A nanobody against a GlcG/HbpS family heme-binding protein

The starting design was a nanobody of 113 residues, set against a GlcG/HbpS family heme-binding protein from Mailhella. All structures and binding outcomes described here were computed, and none was measured. Residues are numbered sequentially along each chain, not by an antibody scheme.

Target sequence: MVDVTLYHSIRNILNSLDELAADGAPVCLAIMHNDGALAALLRMPGVPGRIEHMAKGKAYTSVKMGCTTSALHDRLVRENITLADFMDPGMTSMPGGVPLIDKEGGILLGIGVSGRTAAEDEVLALRIRDMLQNDLNK

Starting nanobody: EVQLVESGGGVVQPGGSLRLSCVASRIISSLNNVAWYRQTPGNQRDWLATILLDGYKNYADSVKGRFTVSRDNAKNTVYLQMNSLRPEDTALYYCRDKLPGYWGQGTLVTVSS

The predicted pose of the binder on its target:
């Protein structure tokens, strides 16, 4: 089942976070289910507690909007609207949020990374997304 | 409210090509993750291809290699390029924005001699 595969894949990512993040500053990783409930949260040693909130917001936003938080930012600029127009204080357009999407475009999970620059956070979030996607493809 | 409009359908010979377009009708709305489907009478809609806002693409095995999905975010438009068309590709073609889940009205593609 997809849910069981994702559960095991998430556990493996959490166990590997030190290795995945070895190329830079420590991070906080948040993973949310498509219903907006938290699936996993791991804050590496040395990451300030306030960074947890941002990681969760990135994961949450990627689920709610079905796109990366950087793509949401581009949309806000293009349409000349603000994040407040969505009436959801839990959302962020700071890069580092990435959704996991099934074959048909249905949203499965949201991934949020914080602790580095926004661009670096997004790189790691995309890498984690690709690992989860590869496991689903097995 | 987002309204999706498909266009580009028509009658084409076997082996021919068509390019379908999917556009949101309201200026302030944008397409997110868009999927193409087709439907013949009496059957469920079949998934064909998906393109995400970031450009990631996926295809059903039945159309892989013949159909290509693409997008132009500046024009808020998604395209389905259909090549090497066969009579069994005759159907009503729909696009759907997966968030918030809107459907278009469909555009008819007929492949016949």
């Amino acid at each position: 089942m997809v849910d069981v595969t994702l559960y095991h894949s998430i556990r493996n990512i959490l166990n590997s976070l030190d290795e995945l993040a070895a190329d830079g500053a420590p991070v906080c990783l948040a993973i949310m289910h498509n219903d907006g409930a938290l699936a996993a949260l791991l804050r590496m040693p040395g990451v300030p507690g306030r960074i947890e909130h941002m990681a969760k917001g990135k994961a949450y936003t990627s689920v709610k909007m079905g796109c990366t938080t950087s793509a949401l930012h581009d949309r806000l600029v293009r349409e000349n609207i603000t994040l407040a127009d969505f009436m959801d204080p839990g959302m962020t357009s700071m890069p580092g949020g990435v959704p996991l999407i099934d074959k048909e475009g249905g949203i499965l999970l949201g991934i949020g990374v914080s602790g580095r620059t926004a661009a670096e956070d997004e790189v790691l979030a995309l890498r984690i997304r690709d690992m989860l996607q590869n496991d689903l493809n097995k | 409210e987002v309204q999706l409009v498909e266009s580009g359908g028509g009658v084409v010979q076997p082996g021919g090509s068509l390019r379908l377009s999917c556009v949101a009708s309201r200026i302030i709305s944008s397409l997110n993750n868009v999927a193409w489907y087709r439907q013949t009478p009496g059957n469920q809609r079949d998934w064909l291809a998906t393109i995400l806002l970031d450009g990631y693409k996926n295809y059903a095995d039945s159309v892989k290699g013949r159909f290509t999905v693409s997008r132009d975010n500046a024009k808020n438009t998604v395209y389905l390029q259909m090549n090497s068309l066969r009579p069994e590709d005759t159907a009503l073609y729909y696009c759907r924005d997966k968030l918030p889940g809107y459907w278009g009205q469909g555009t008819l593609v007929t492949v016949s001699s």

The nanobody lay across a helical patch of the target and its neighboring loops. In CDR1, Ser30 hydrogen-bonded to target Arg75 and Glu79, while Asn32 and Asn33 bonded to the backbone of target Met65 and Gly66, respectively. In CDR2, Leu52 rested on target Ile101 and Leu53 on target Cys67 and Ala71. Thr50 and Asn58, with framework residues Tyr37 and Trp47, held the target loop at Lys103 and Glu104. In CDR3, Lys98 touched target Gly105, and Leu99 covered target Met65 and Ile107. Each candidate carried substitutions in the nanobody and was compared with the incumbent, the best design up to that point.

The first candidate, Asn58→Ser, was expected to weaken the complex greatly. Asn58 had lain against target Lys103 and hydrogen-bonded to its backbone, whereas the variant could not be placed reliably on the target. Serine also forms hydrogen bonds, but it may have been too short to reach this one.

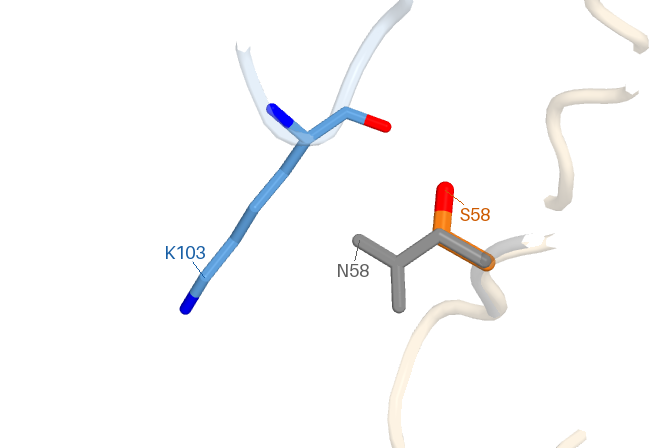
Asn58→Ser, overlaid on the earlier pose beside target Lys103, with the old side chain gray, the new one orange and target residues blue. Here and below, any dashes link polar atoms that lie close in one sampled model; the text counts only contacts that most of the models share.

For the Asn33→Thr variant, predicted affinity fell relative to the incumbent. Asn33 had bonded to the backbone of target Gly66, and with threonine no dependable binding mode emerged. A hydroxyl on a short, branched side chain was probably a poor stand-in for the amide.

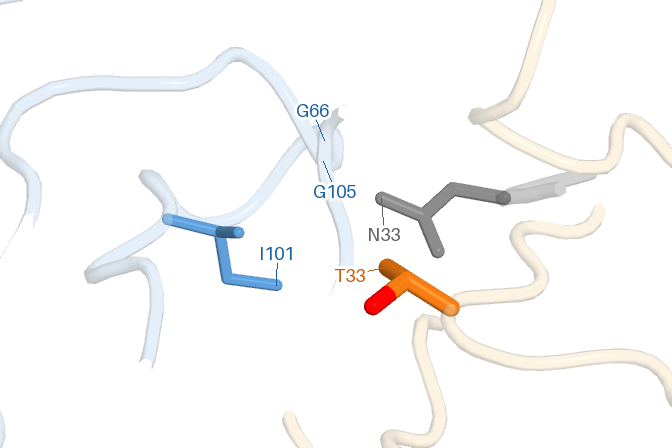
Asn33→Thr with target Gly66, Ile101 and Gly105.

Against the incumbent, Thr50→Asp with Leu52→Arg likely lost on binding by a wide margin. Thr50 had bonded to the backbone of target Glu104, and Leu52 had covered target Ile101. The variant's position was uncertain. An aspartate beside a glutamate invites repulsion, and a charged arginine is an awkward partner for isoleucine, so either substitution could have been responsible.

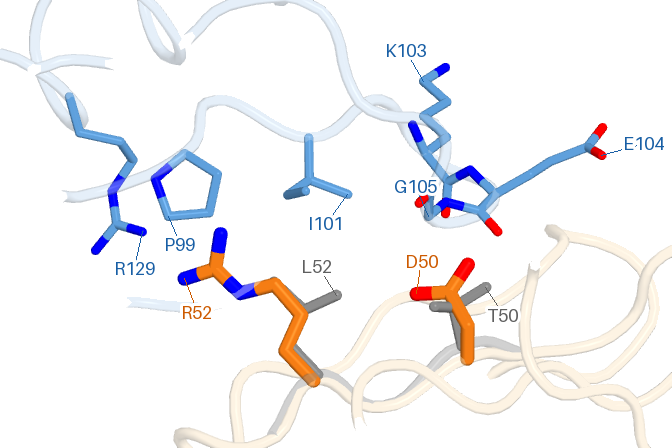
Thr50→Asp and Leu52→Arg, overlaid on the earlier pose near target Ile101 and Glu104.

With Asn33→Leu, Asp54→Glu and Asn58→Glu swapped in, the nanobody became a much weaker predicted binder and had no clear pose. The asparagines had bonded to the backbone of target Gly66 and Lys103, while Asp54 had only grazed target Thr68. Neither leucine nor glutamate can donate a side-chain hydrogen bond as asparagine does, which may have mattered, although the individual effects were not separable.

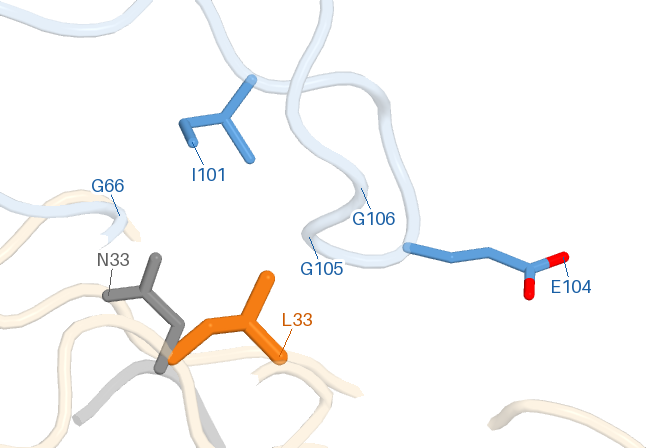
Asn33→Leu, overlaid on the earlier pose near target Gly66, Ile101 and Gly105.

Asn32→Trp was expected to leave the complex far weaker. The small amide had bonded to the backbone of target Met65, and the variant found no convincing placement. A large, rigid indole may have been hard to accommodate so close to the target's main chain.

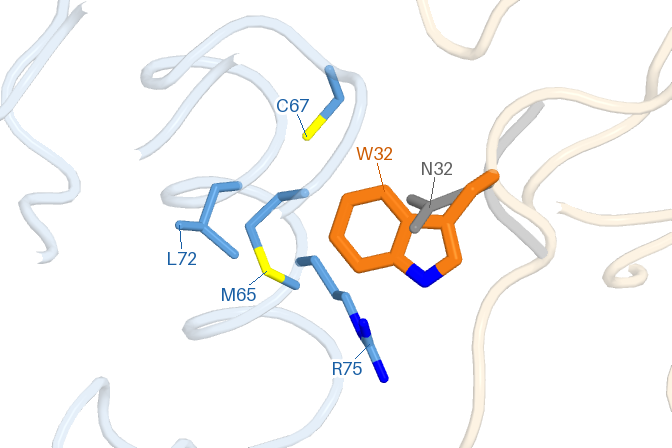
Asn32→Trp with target Met65, Cys67, Leu72 and Arg75.

For the candidate with Ile28→Val and Asn32→Leu, computed affinity dropped. Ile28 had scarcely reached target Glu79, so the more obvious cost was removing the amide that bonded to target Met65. That remained an inference, since the substitutions came together and the new contacts could not be established.

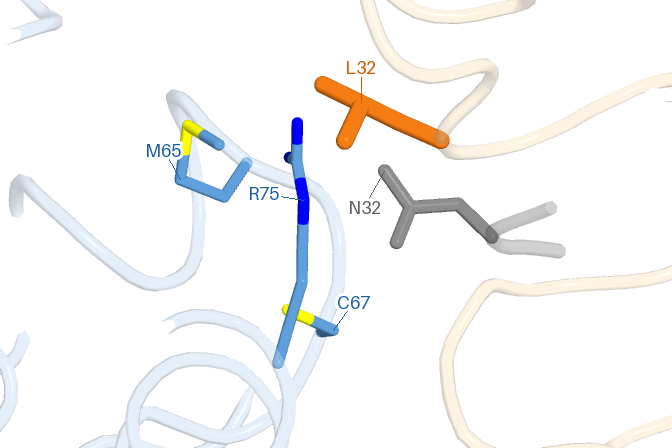
Asn32→Leu with target Met65, Cys67 and Arg75.

Ser30→Trp together with Asn33→Thr likely lost to the incumbent on binding, and no trustworthy pose resulted. Tryptophan removed the hydroxyl that had bonded to target Arg75 and Glu79, and threonine removed the amide facing target Gly66. Because Asn33→Thr alone had already been unfavorable, the result said little about the tryptophan itself.

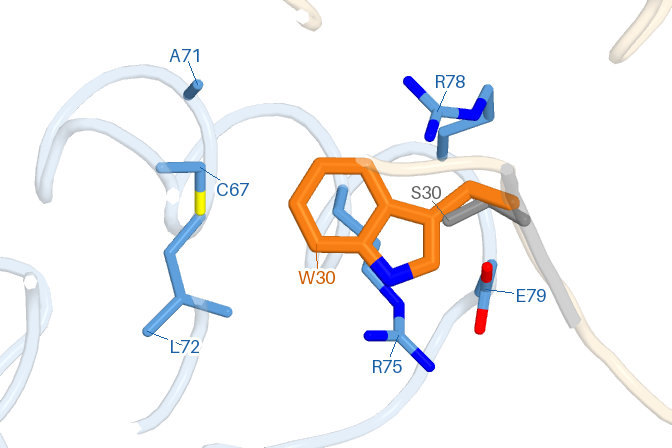
Ser30→Trp, overlaid on the earlier pose near target Arg75, Arg78 and Glu79.

Swapping in Ile28→Arg, Leu53→Ala and Leu99→Ile gave a far weaker predicted binder, whose placement was unresolved. Ile28 had been marginal, but Leu53 had covered target Cys67 and Ala71, and Leu99 had covered target Met65 and Ile107. Alanine offers much less nonpolar surface, and isoleucine branches nearer the backbone, so either patch might have fitted less well.

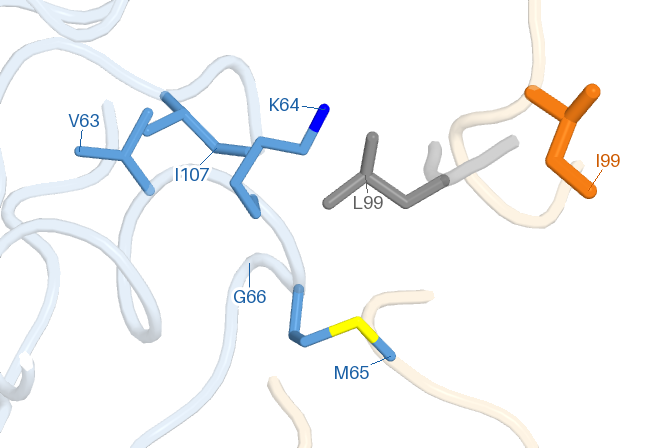
Leu99→Ile, overlaid on the earlier pose near target Met65 and Ile107.

The combination of Ser30→Thr, Lys98→Ala and Leu99→Gln was expected to weaken the complex severely. It altered the hydrogen bonding to target Arg75 and Glu79, cut back the side chain on target Gly105, and put a polar group by target Met65 and Ile107. Without a credible pose, the loss could not be assigned to any one of these.

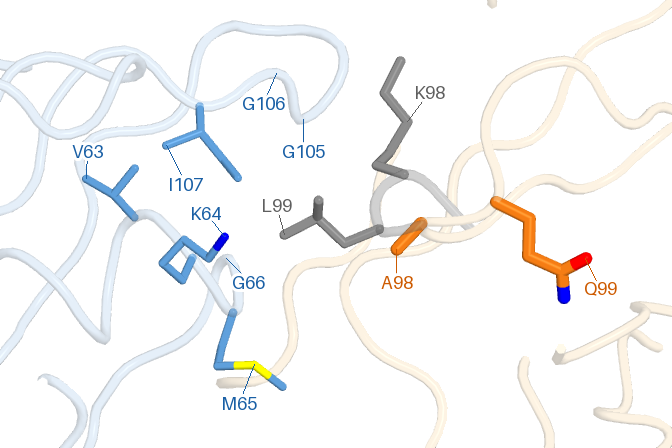
Lys98→Ala and Leu99→Gln, overlaid on the earlier pose near target Met65, Gly105 and Ile107.

For Thr50→Tyr with Asn58→Gln, predicted affinity stayed about level. Tyr50 gave up the backbone bond to target Glu104 but spread over target Ile101 and the loop from Lys103 to Gly105, while Gln58 only brushed Lys103. Elsewhere, the nanobody's Asn33 switched its bond from target Gly66 to Gly105, Asn32 and Leu53 engaged target Arg75, and Ser30 lost its bond to target Glu79. Gains and losses apparently balanced, and the starting design remained the incumbent.

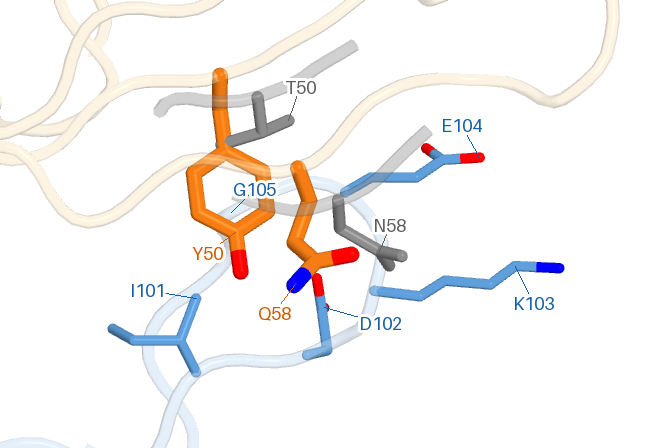
Thr50→Tyr and Asn58→Gln with target Ile101, Lys103, Glu104 and Gly105.

Against the incumbent, Asp54→Glu with Pro100→Arg likely won on binding. The longer glutamate settled against target Thr68, which aspartate had hardly reached. Pro100 had made no lasting contact, and Arg100 lay near the like charge of target Arg75, so the contacts offered no reason for it to help. Neither substitution was tested alone, and both were carried forward.

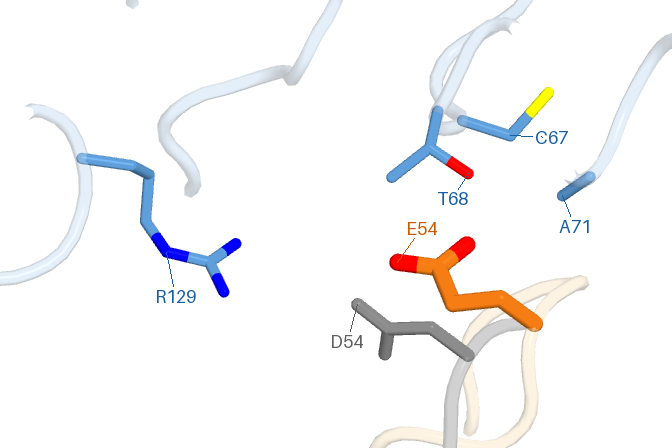
Asp54→Glu with target Cys67, Thr68, Ala71 and Arg129.

With Asn33→Arg swapped in, the nanobody ended up a stronger predicted binder. In place of the bond to target Gly66, arginine lay along Gly66 and Ile107 and bonded to the backbone of Gly105. Its long stem and hydrogen-donating tip seemed well suited to this partly nonpolar surface with exposed main chain. The nanobody also gained bonds from the Ser30 backbone to target Glu79 and from Glu54 to the target Thr68 backbone, and Tyr56 met target Arg129. This candidate became the incumbent.

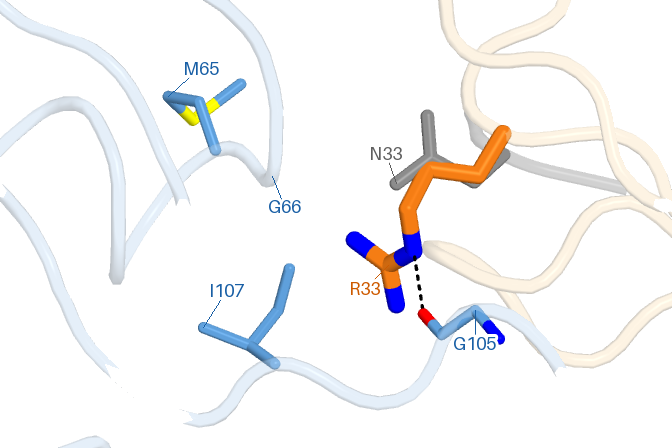
Asn33→Arg with target Met65, Gly66, Gly105 and Ile107.

Arg33→Lys was expected to weaken the new complex sharply. Lysine kept the positive charge, yet the variant had no well-defined pose. This suggested that the contacts with target Gly66, Gly105 and Ile107 depended on the reach and flat guanidinium group of arginine, and that charge alone was insufficient.

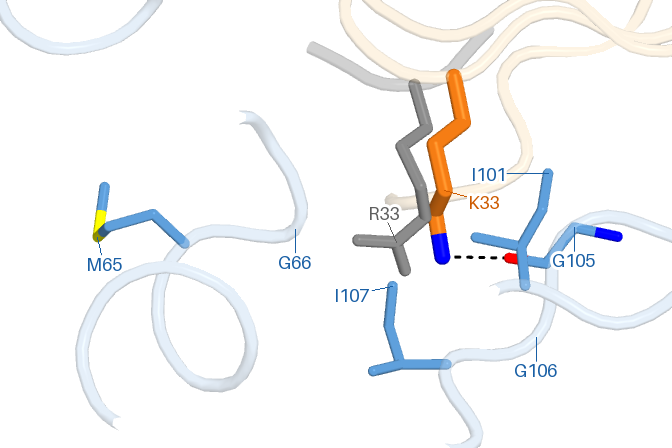
Arg33→Lys with target Gly66, Gly105 and Ile107.

For the variant with Ser30→Asp and Leu99→Phe, modelled affinity fell steeply. Asp30 formed a salt bridge with target Arg75 but gave up the bonds that serine made in the incumbent to target Arg78 and Glu79. Phe99 touched target Met65 just as leucine had, and the nanobody's Asn58 lost a bond to the target Asp102 backbone. The salt bridge may have been a poor trade with acidic Glu79 so near, though the phenylalanine could also have contributed.

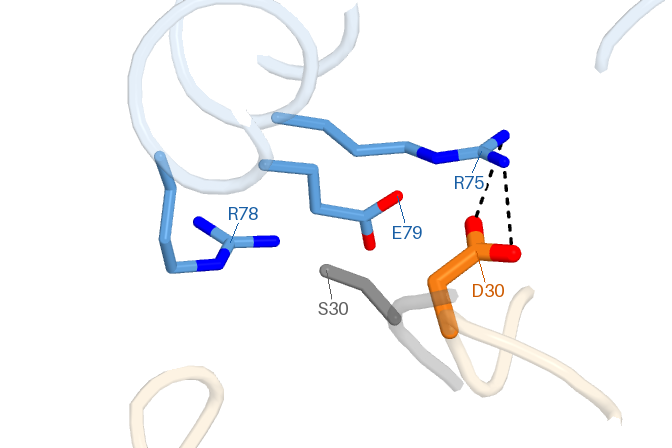
Ser30→Asp with target Arg75, Arg78 and Glu79.

Against the incumbent, Asn32→Leu, Asn58→Gln and Lys98→Arg together likely lost on binding. Leu32 touched target Met65 without bonding to it. Gln58 kept the backbone bond to target Asp102 and reached target Gln133, but let go of Lys103. Arg98 retained lysine's bond to the target Glu104 backbone and added packing there. The nanobody's Tyr37 and Trp47 gained hydrogen bonds to this loop, while Thr50 lost its bond to Glu104 and Asp61 its salt bridge to Lys103. The rearranged grip was apparently poorer overall.

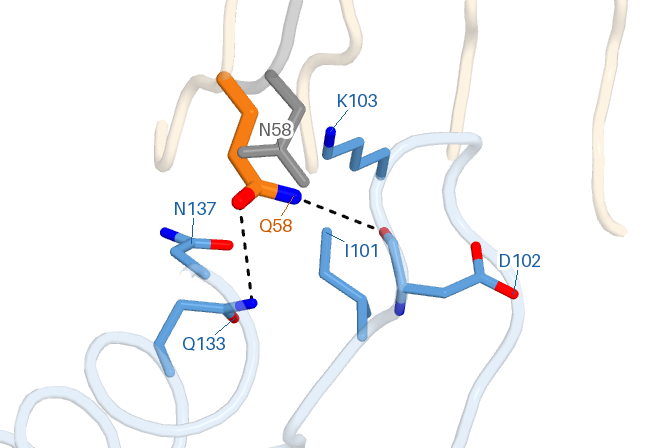
Asn58→Gln with target Asp102, Lys103 and Gln133.

Swapping in Asn32→Met, Tyr56→Val and Leu99→Gln produced a much stronger predicted binder. Met32 gave up the bond to target Met65 and lay against target Arg75, whose stem can suit a flexible nonpolar chain. Gln99 stayed on Met65 and added a bond to the backbone of target Lys64. Val56 lost tyrosine's contacts with target Ile101 and Arg129. Elsewhere, Thr50 and the Tyr59 backbone gained bonds to target Lys103, although Arg33 left target Gly66 and Glu54 lost its bond to target Thr68. No single substitution could be credited, and Leu99→Gln had earlier appeared in a losing combination. All three entered the incumbent.

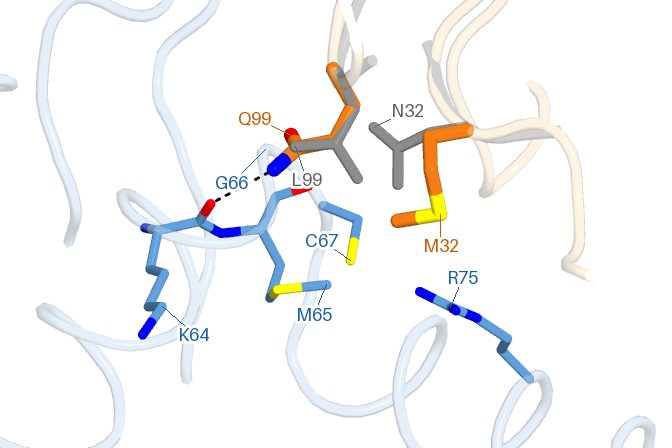
Asn32→Met and Leu99→Gln with target Lys64, Met65 and Arg75.

Thr50→Gln with Gln99→Tyr was expected to weaken the complex greatly. Thr50 had bonded to the backbone of target Lys103 and Glu104, and Gln99 to that of target Lys64. The variant could not be positioned with confidence, perhaps because the larger side chains disturbed bonds on both sides of the site.

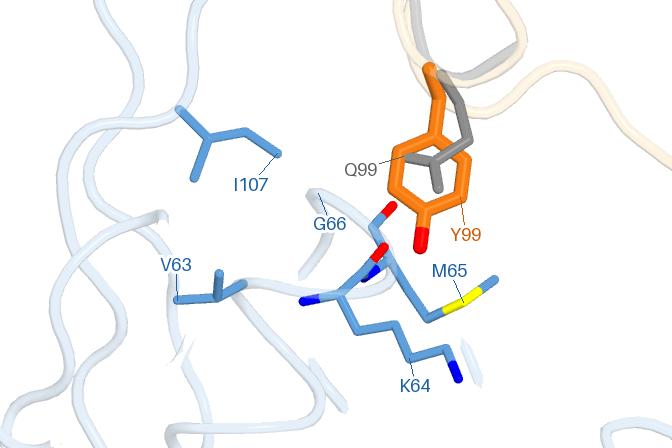
Gln99→Tyr, overlaid on the earlier pose near target Lys64, Met65 and Ile107.

The best design overall therefore carried Asn32→Met, Asn33→Arg, Asp54→Glu, Tyr56→Val, Leu99→Gln and Pro100→Arg. It was predicted to bind far better than the starting design, with a confidently modelled interface.

Final nanobody: EVQLVESGGGVVQPGGSLRLSCVASRIISSLMRVAWYRQTPGNQRDWLATILLEGVKNYADSVKGRFTVSRDNAKNTVYLQMNSLRPEDTALYYCRDKQRGYWGQGTLVTVSS

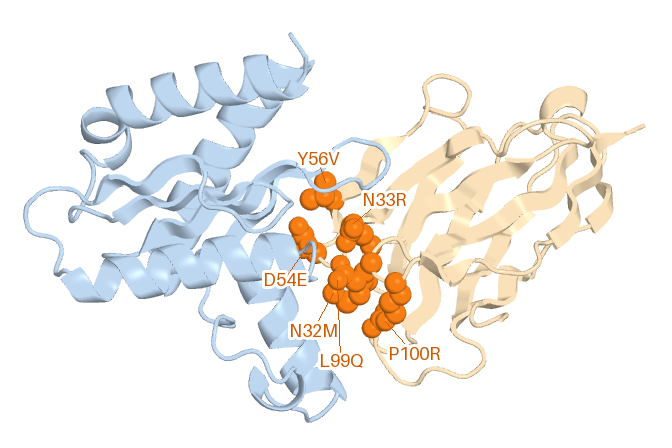
The final complex, with the target pale blue, the nanobody pale orange and the substituted side chains as orange spheres.

The predictions favored a binder that hydrogen-bonded to the target's exposed backbone and packed against the side chains beside it. The clearest preferences came from single substitutions: arginine at nanobody position 33, facing target Gly105 and Ile107, and asparagine over serine at 58, against target Lys103. The best design also kept Thr50 and Trp47 on target Lys103 and Glu104, Lys98 on target Gly105, and nonpolar Leu52 and Leu53 on target Ile101, Cys67 and Ala71. Along the target helix bearing Arg75, Arg78 and Glu79, it used a small hydroxyl at 30 and a flexible methionine at 32. Longer polar side chains, Glu54 on target Thr68 and Gln99 at target Lys64 and Met65, were favored only as parts of combinations.

The predictions disfavored threonine or lysine at 33 and tryptophan at 32. Less certainly, since these came with other substitutions, they argued against acids at 30, 50 or 58, leucine at 32, arginine at 52, alanine at 53 and aromatic rings at 99.